The chemical problem at this site was to satisfy two kinds of surface with one small helical protein: loops with exposed backbone groups, which need polar partners, and aromatic side chains, which need nonpolar cover. The target was a class I SAM-dependent methyltransferase from Cytophagales, and the binder was a 77-residue minibinder. All structures and outcomes here were predicted by computation, and none was measured in an experiment.

Target sequence: MELDIAINLIRSGVEDLGGPQVWSDLGAGRGLFTQALSTLLPVQSSIYAIDKEETALAHIHVKAGITLHKLRLNFIHDDLPDLKLDGAILANSLHYVKDKHSFLAKLGNSLKADARIILVEYDTDVPNQWVPYPLSFTSATKLFSQKGYKSIQKIGETISVYQRANIYASLVR

Starting binder: GLEAFLERIRRGDQAAVAQAMELVEQRLRRARERGLDDEDNDSPEGKRIREMKRAFREFVAMEDLPGLAEAARLLLQ

Backbone model:
Amino acid sequence: MELDIAINLIRSGVEDLGGPQVWSDLGAGRGLFTQALSTLLPVQSSIYAIDKEETALAHIHVKAGITLHKLRLNFIHDDLPDLKLDGAILANSLHYVKDKHSFLAKLGNSLKADARIILVEYDTDVPNQWVPYPLSFTSATKLFSQKGYKSIQKIGETISVYQRANIYASLVR
Amino acid sequence: GLEAFLERIRRGDQAAVAQAMELVEQRLRRARERGLDDEDNDSPEGKRIREMKRAFREFVAMEDLPGLAEAARLLLQ
Repeated sequence: MELDIAINLIRSGVEDLGGPQVWSDLGAGRGLFTQALSTLLPVQSSIYAIDKEETALAHIHVKAGITLHKLRLNFIHDDLPDLKLDGAILANSLHYVKDKHSFLAKLGNSLKADARIILVEYDTDVPNQWVPYPLSFTSATKLFSQKGYKSIQKIGETISVYQRANIYASLVR
Repeated sequence: GLEAFLERIRRGDQAAVAQAMELVEQRLRRARERGLDDEDNDSPEGKRIREMKRAFREFVAMEDLPGLAEAARLLLQ
């Protein structure tokens, strides 16, 4: 996925922020969505790129004026630091989490009360070898509503080359 | 030829991408069934399989067409 496509996919979820933000990218990988987010956040914002693979984190770059923190953690199994996040992005990473309810409770402890979640996933519930615990937009809506989030809005969609289903982005708050 | 096929993948040619996905996934499945993709397999074949698997994961995780082309190159060269 090209960077400009990733930026456009999530852009409307990070509008009207006011001042500097503290965000995490949970399962950042090589940092496509960390970089995309860095182009959209106000200057002096911070991004915590979280991944279990140190070699993936080593390649991550952000726009000037954004502070990048690289954390080598397994976001699924490890405790998350209390970062008091203004937002979190889960880009193609929530589908690795079998017990999504327990995970979202854990994530909630690191979020401010009015924090945003941006979810980027394949719009399918059919698993495969590479995407073991997928969630369609419909399933994501049910999951986040059950966790007490009040708004789940699809903010973007793009054609997937890998899956027959599109990739969707949602703003959750 | 090979280079023409790889270039079609990088450009997102639908037929080339579909064919590359099928060939690479089939090879990786066969390698797993034969135990060739173990992390401690230091043979030249084992190293090639791990590099193919890494390149394909980048394709799946980020829709990275160059990653798919690299996996196909490792398969077909």

In the starting model, the binder's second and third helices lay against target W130 and Y162. The end of the third helix approached target N92 and L32, and binder E63, in the following loop, reached target Y122 and S160.

The first candidate carried A61H, which was predicted to improve recognition of the target. The alanine, late in the third helix, had hydrogen-bonded to target N92 through its backbone. Histidine kept that bond, rested against N92 and added a hydrogen bond to the backbone of target G27, although binder V17 lost touch with target V161. A polar ring plausibly suited this spot because it could both fill space and pair with the loop. This became the current lead.

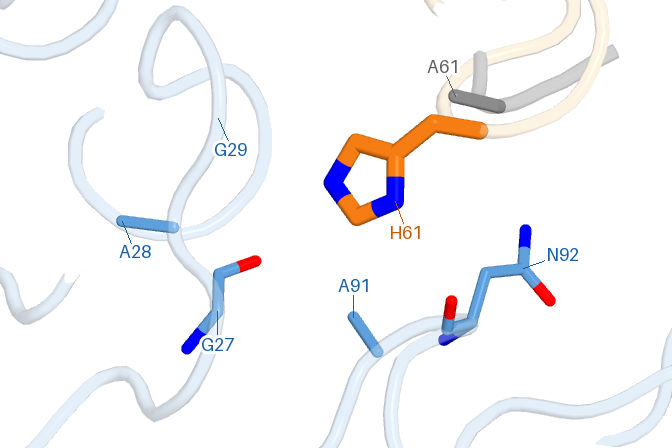
A61H is shown with target G27, A91 and N92; in the close-ups, the old side chain is gray, the new one orange and the target's residues blue. Throughout, dashed lines are the polar contacts of just the one model drawn; the text follows the consensus of the predictions, so the two can differ.

Swapping in L28M and E63M together left predicted binding about level with the current lead. In the second helix, M28 touched target Q129 as well as W130. M63 stayed against target M1, S160 and I167 but gave up the glutamate's hydrogen bonds to Y122, S160 and the backbone of V161 and Y162. Binder E25 also traded target Y162 for Q129 and W130. Gains may have offset losses, but the edits could not be judged separately, and neither was kept.

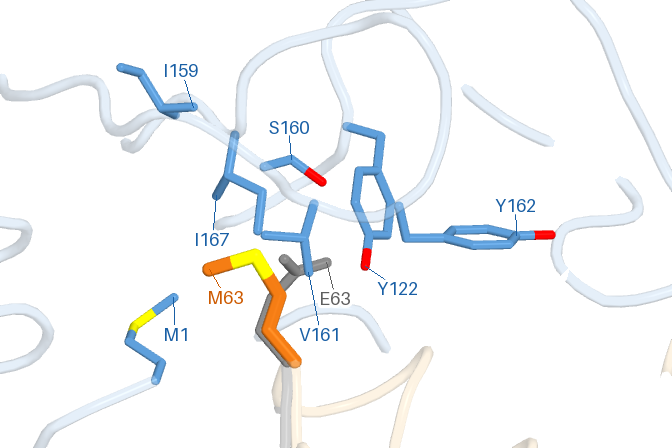
E63M is shown with target M1, Y122, S160, V161, Y162 and I167.

Against the target, the L65F candidate performed worse than the current lead in the model. In the fourth helix, leucine and phenylalanine alike only grazed target V161, while binder E63 lost its hydrogen bond to target Y122 and its side-on contact with M1. The ring seemed to disturb the neighbouring loop for no gain, and leucine stayed.

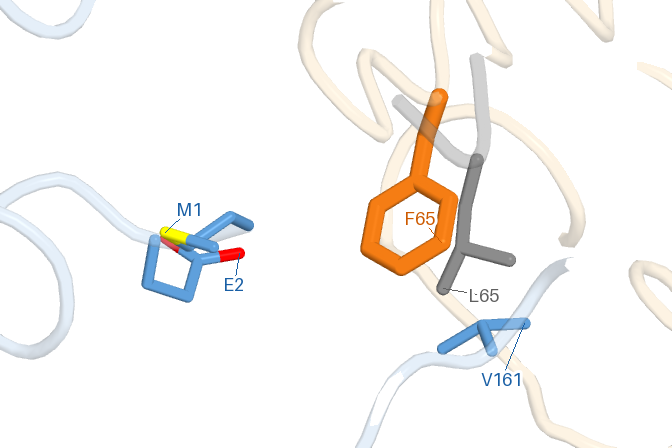
L65F is shown with target M1, E2 and V161.

The E63Q candidate was predicted to bind about as well as the current lead. Glutamine, similar in length but neutral, kept the hydrogen bonds to target Y122, S160 and the V161 backbone, losing the one to the Y162 backbone. The negative charge therefore appeared dispensable here. The lead was unchanged.

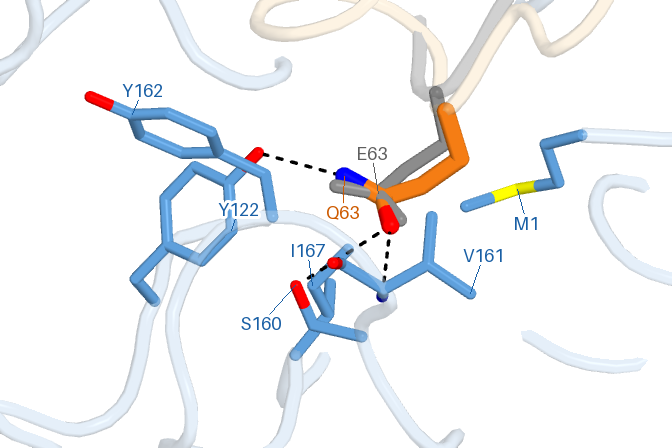
E63Q is shown with target Y122, S160, V161 and Y162.

With H61I, recognition was expected to deteriorate. Isoleucine lay against target N92 and Y122, but its side chain could not replace the hydrogen bond to G27. The binder shifted, gaining a salt bridge from its R54 to target D51 while its F59 and M62 lost contact with target V161 and L32. A branched hydrocarbon seemed a poor match for this polar recess, and histidine was retained.

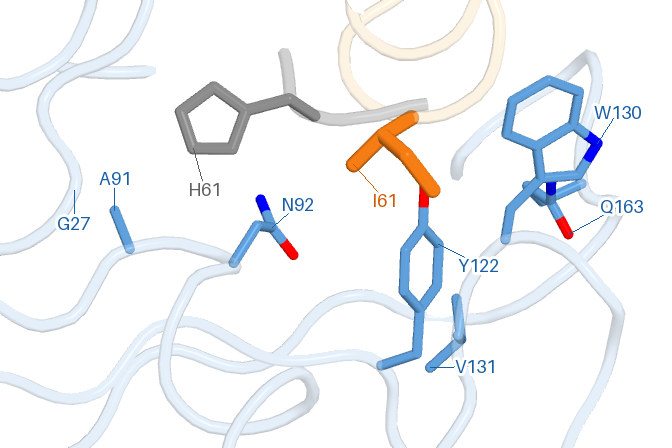
H61I is shown with target G27, N92 and Y122.

Swapping in G67R gave a far stronger predicted binder. The glycine, in the fourth helix, had made no steady target contact, and the arginine sat near target R30, a pairing of like charges that did not explain the gain. Elsewhere, binder E25 switched its hydrogen bond from target Y162 to W130, and binder R57 and E63 settled against target W130 and Y122, respectively. Replacing a flexible glycine may have steadied the helix. This became the current lead.

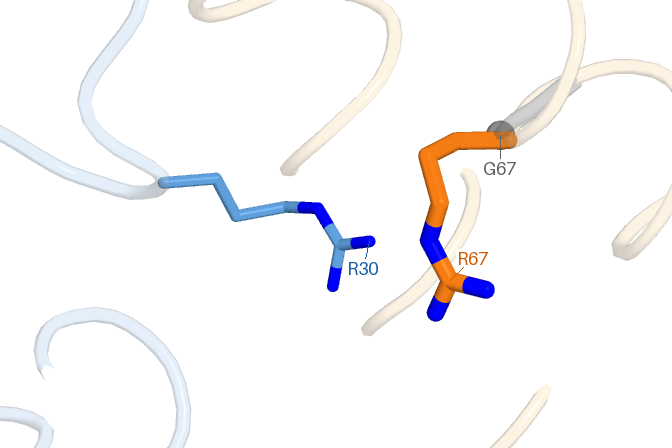
G67R is shown with target R30.

The E63K candidate performed far worse than the current lead in the prediction. Glutamate had accepted hydrogen bonds around target Y122 and S160, whereas with lysine the binder could not be placed reliably at all. A positive group that only donates hydrogen bonds was probably incompatible with this pocket. The edit was dropped.

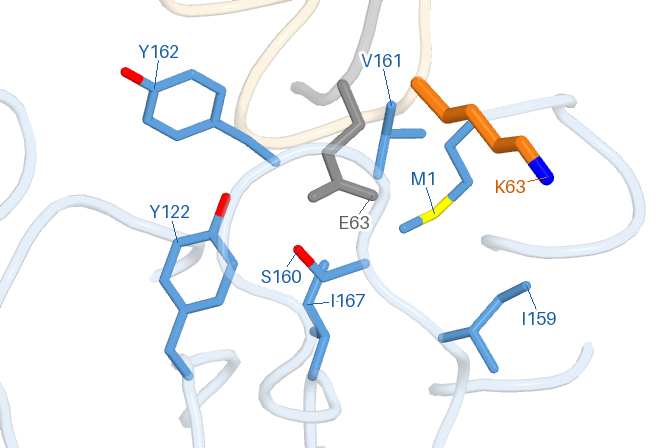
E63K is shown with target Y122, S160, V161 and Y162.

The E58T candidate was computed to bind the target worse. Both residues touched target R30 from the third helix, while binder M62 moved off target F33 and gained contact with R30. Threonine removed a negative charge beside an arginine and is less comfortable in a helix, either of which could have mattered. Glutamate stayed.

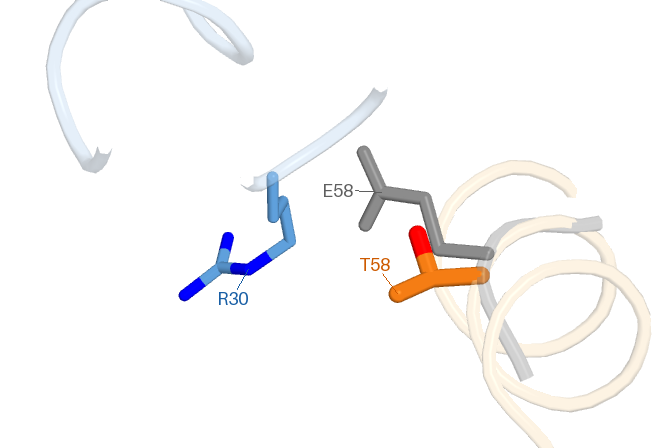
E58T is shown with target R30.

With H61F, predicted recognition deteriorated sharply. Histidine had been hydrogen-bonding to the backbone of target G27, A91 and N92. Phenylalanine instead touched N92, H95, Y122, W130 and V131, and the binder moved, breaking the backbone bond between its E63 and target M1. As with isoleucine, wider nonpolar contact apparently could not replace polar anchoring, and the edit was discarded.

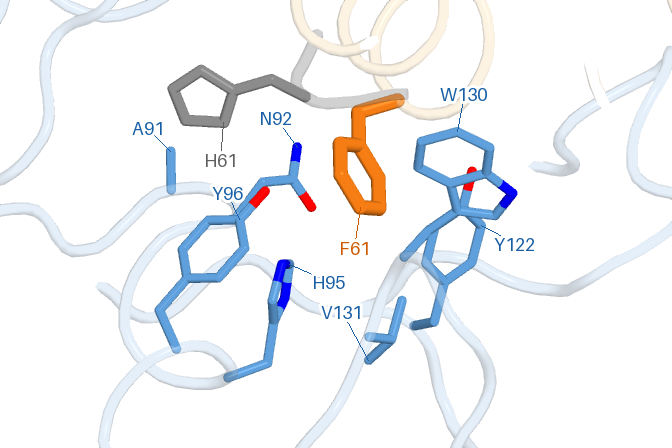
H61F is shown with target A91, N92, H95, Y122, W130 and V131.

Swapping in M21I and M62Q produced a stronger binder, according to the model. In the second helix, I21 covered target Y162 as methionine had. At the end of the third, Q62 gave up contact with target F33, stayed against L32 and added hydrogen bonds to the backbone of A28 and L32. Binder E25 also regained its bond to target Y162. An amide suits exposed backbone, but the credit belonged to the pair, and both edits entered the current lead.

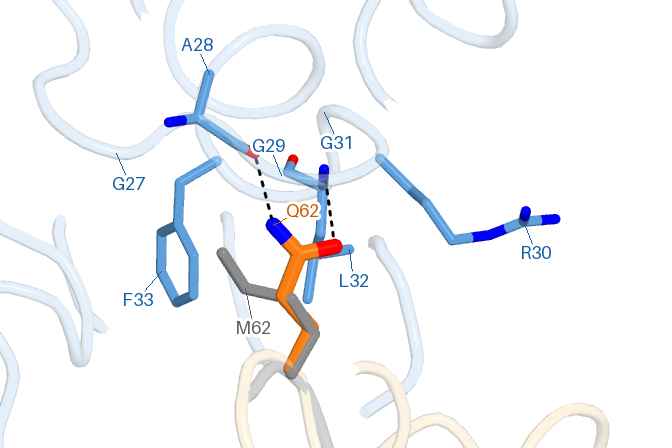
M62Q is shown with target A28, L32 and F33.

Against the target, F59W was predicted to perform worse than the current lead. Tryptophan met the same target residues from the third helix as phenylalanine had, V161 and Y162, while binder E63 no longer rested against target Y122. The larger ring may have nudged that loop without finding a new partner. Phenylalanine was kept.

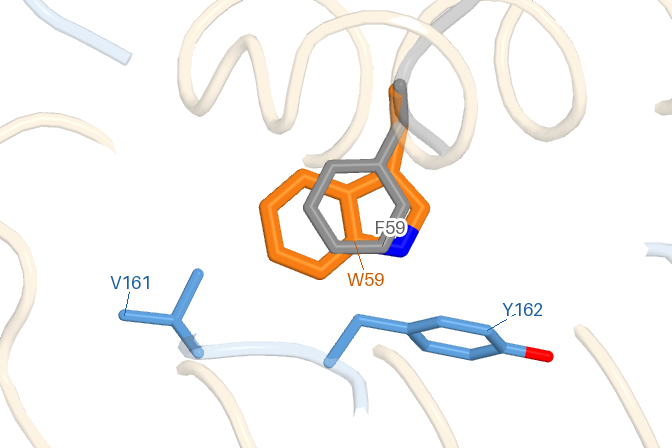
F59W is shown with target V161 and Y162.

The candidate combining I21L and E63Q bound worse in the model. L21 touched target Q163 in addition to Y162, and Q63 preserved the glutamate's hydrogen bonds but lost its close fit against target Y122. Binder E25 lost its bond to target W130, and binder R67 eased away from target R30. The earlier tolerance of E63Q cast suspicion on I21L, but the lead had since changed, so the cause remained open. Neither edit was kept.

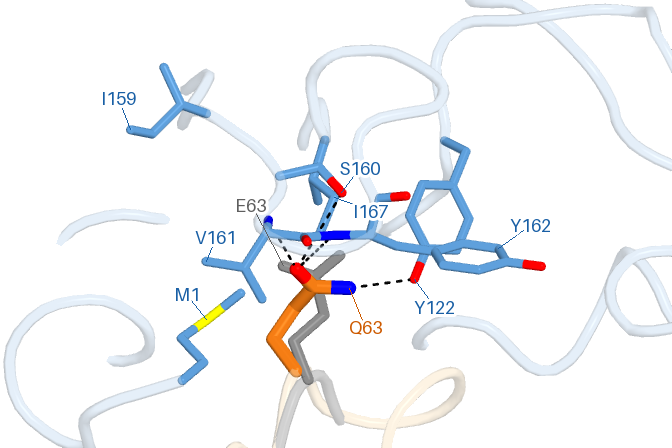
E63Q is shown with target M1, Y122, S160, V161 and Y162.

With Q62K and L65K, recognition was expected to fall steeply. K62 bonded to the backbone of target G27 and A91 instead of A28 and L32, and K65, where leucine had only skimmed target V161, formed a salt bridge with E2. Binder E58 lost contact with target R30. K62 may have competed with binder H61 for the same backbone groups, though neither lysine was tested alone. The pair was rejected.

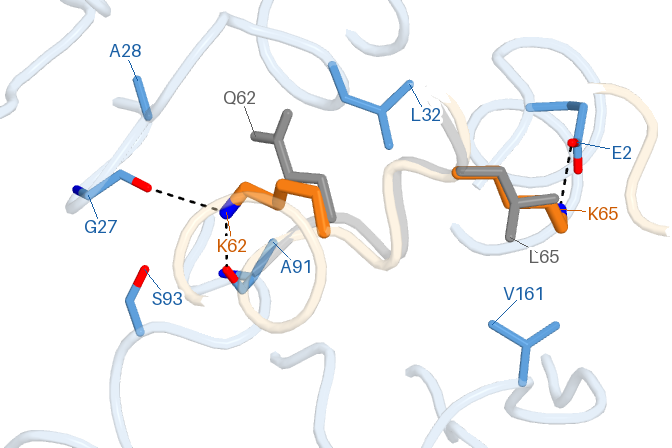
Q62K and L65K are shown with target E2, G27, A28, L32, A91 and V161.

Swapping in E63D left a much weaker predicted binder. Aspartate kept the charge and the backbone bonds with target M1 and V161, but lost the hydrogen bonds to Y122, S160 and the Y162 backbone, along with contact with I167. Since the longer glutamine and methionine had appeared in tolerated candidates, short reach was the likely problem. Glutamate remained.

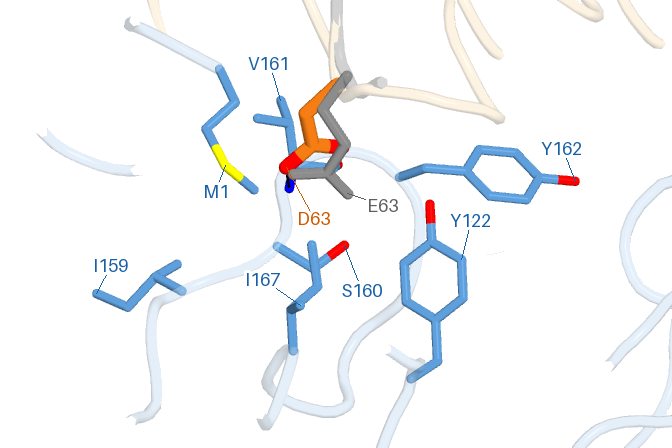
E63D is shown with target M1, Y122, S160, V161, Y162 and I167.

The Q62Y candidate performed far worse than the current lead in the calculation. Tyrosine kept the hydrogen bond to the backbone of target A28, exchanged the one to L32 for bonds to R30 and G31, and lay along G29, R30 and L32. These contacts did not account for the drop, although a rigid ring might have crowded the glycine-rich loop. Glutamine stayed.

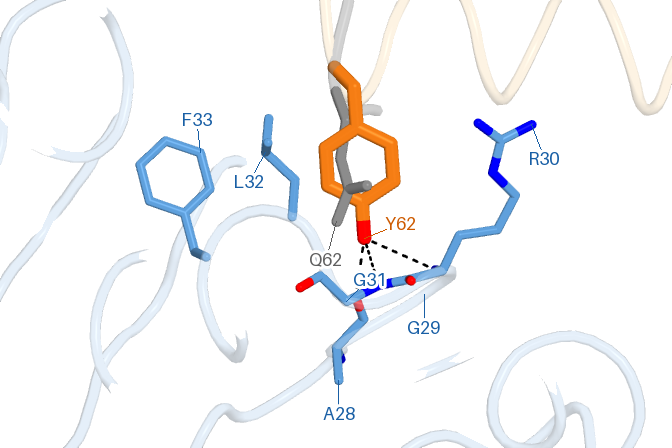
Q62Y is shown with target A28, G29, R30, G31 and L32.

The R57F candidate was predicted to bind about as well as the current lead. Arginine had lain against target W130 from the third helix, and phenylalanine did likewise while also reaching Y96. The extra aromatic contact brought no evident benefit, and the edit was not adopted.

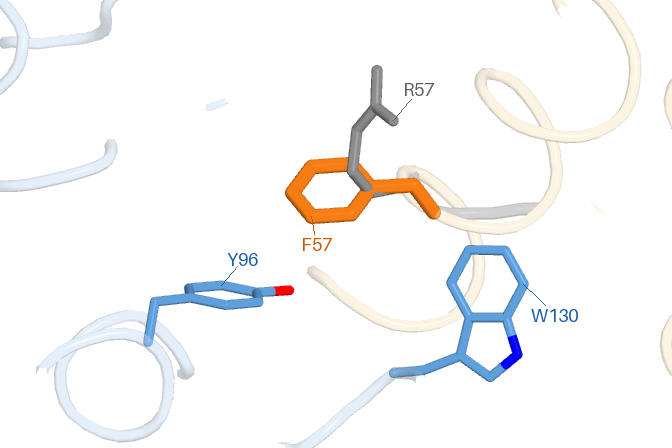
R57F is shown with target Y96 and W130.

The best design overall carried M21I, A61H, M62Q and G67R. It was predicted to bind far better than the starting design, with a confidently modelled interface.

Final binder: GLEAFLERIRRGDQAAVAQAIELVEQRLRRARERGLDDEDNDSPEGKRIREMKRAFREFVHQEDLPRLAEAARLLLQ

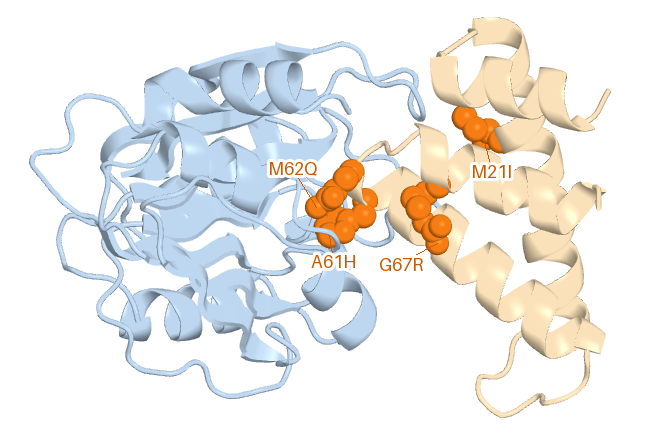
The whole final complex is shown with the target in pale blue, the binder in pale orange and the side chains that differ from the start as orange spheres.

For this target, the predictions favored a polar core at binder positions 61 to 63. That meant histidine at 61 for the target backbone at G27 and A91, glutamine at 62 (gained together with I21) for the backbone at A28 and L32, and glutamate at 63 for Y122 and S160, where length seemed to matter more than negative charge. Beside this core, binder I21, L28, F56, F59 and V60 gave nonpolar cover to target W130, V161 and Y162, and binder E25 hydrogen-bonded to both aromatics. Near target R30, the models preferred glutamate to threonine at binder 58 and arginine to glycine at 67, with binder D64 supplying a salt bridge.

The predictions argued against isoleucine or phenylalanine at binder 61, tyrosine at 62, lysine or aspartate at 63, paired lysines at 62 and 65, and bulkier residues at 59 or 65. Added contacts alone were a poor guide, especially when they came with a shift of the binder or the loss of its existing hydrogen bonds.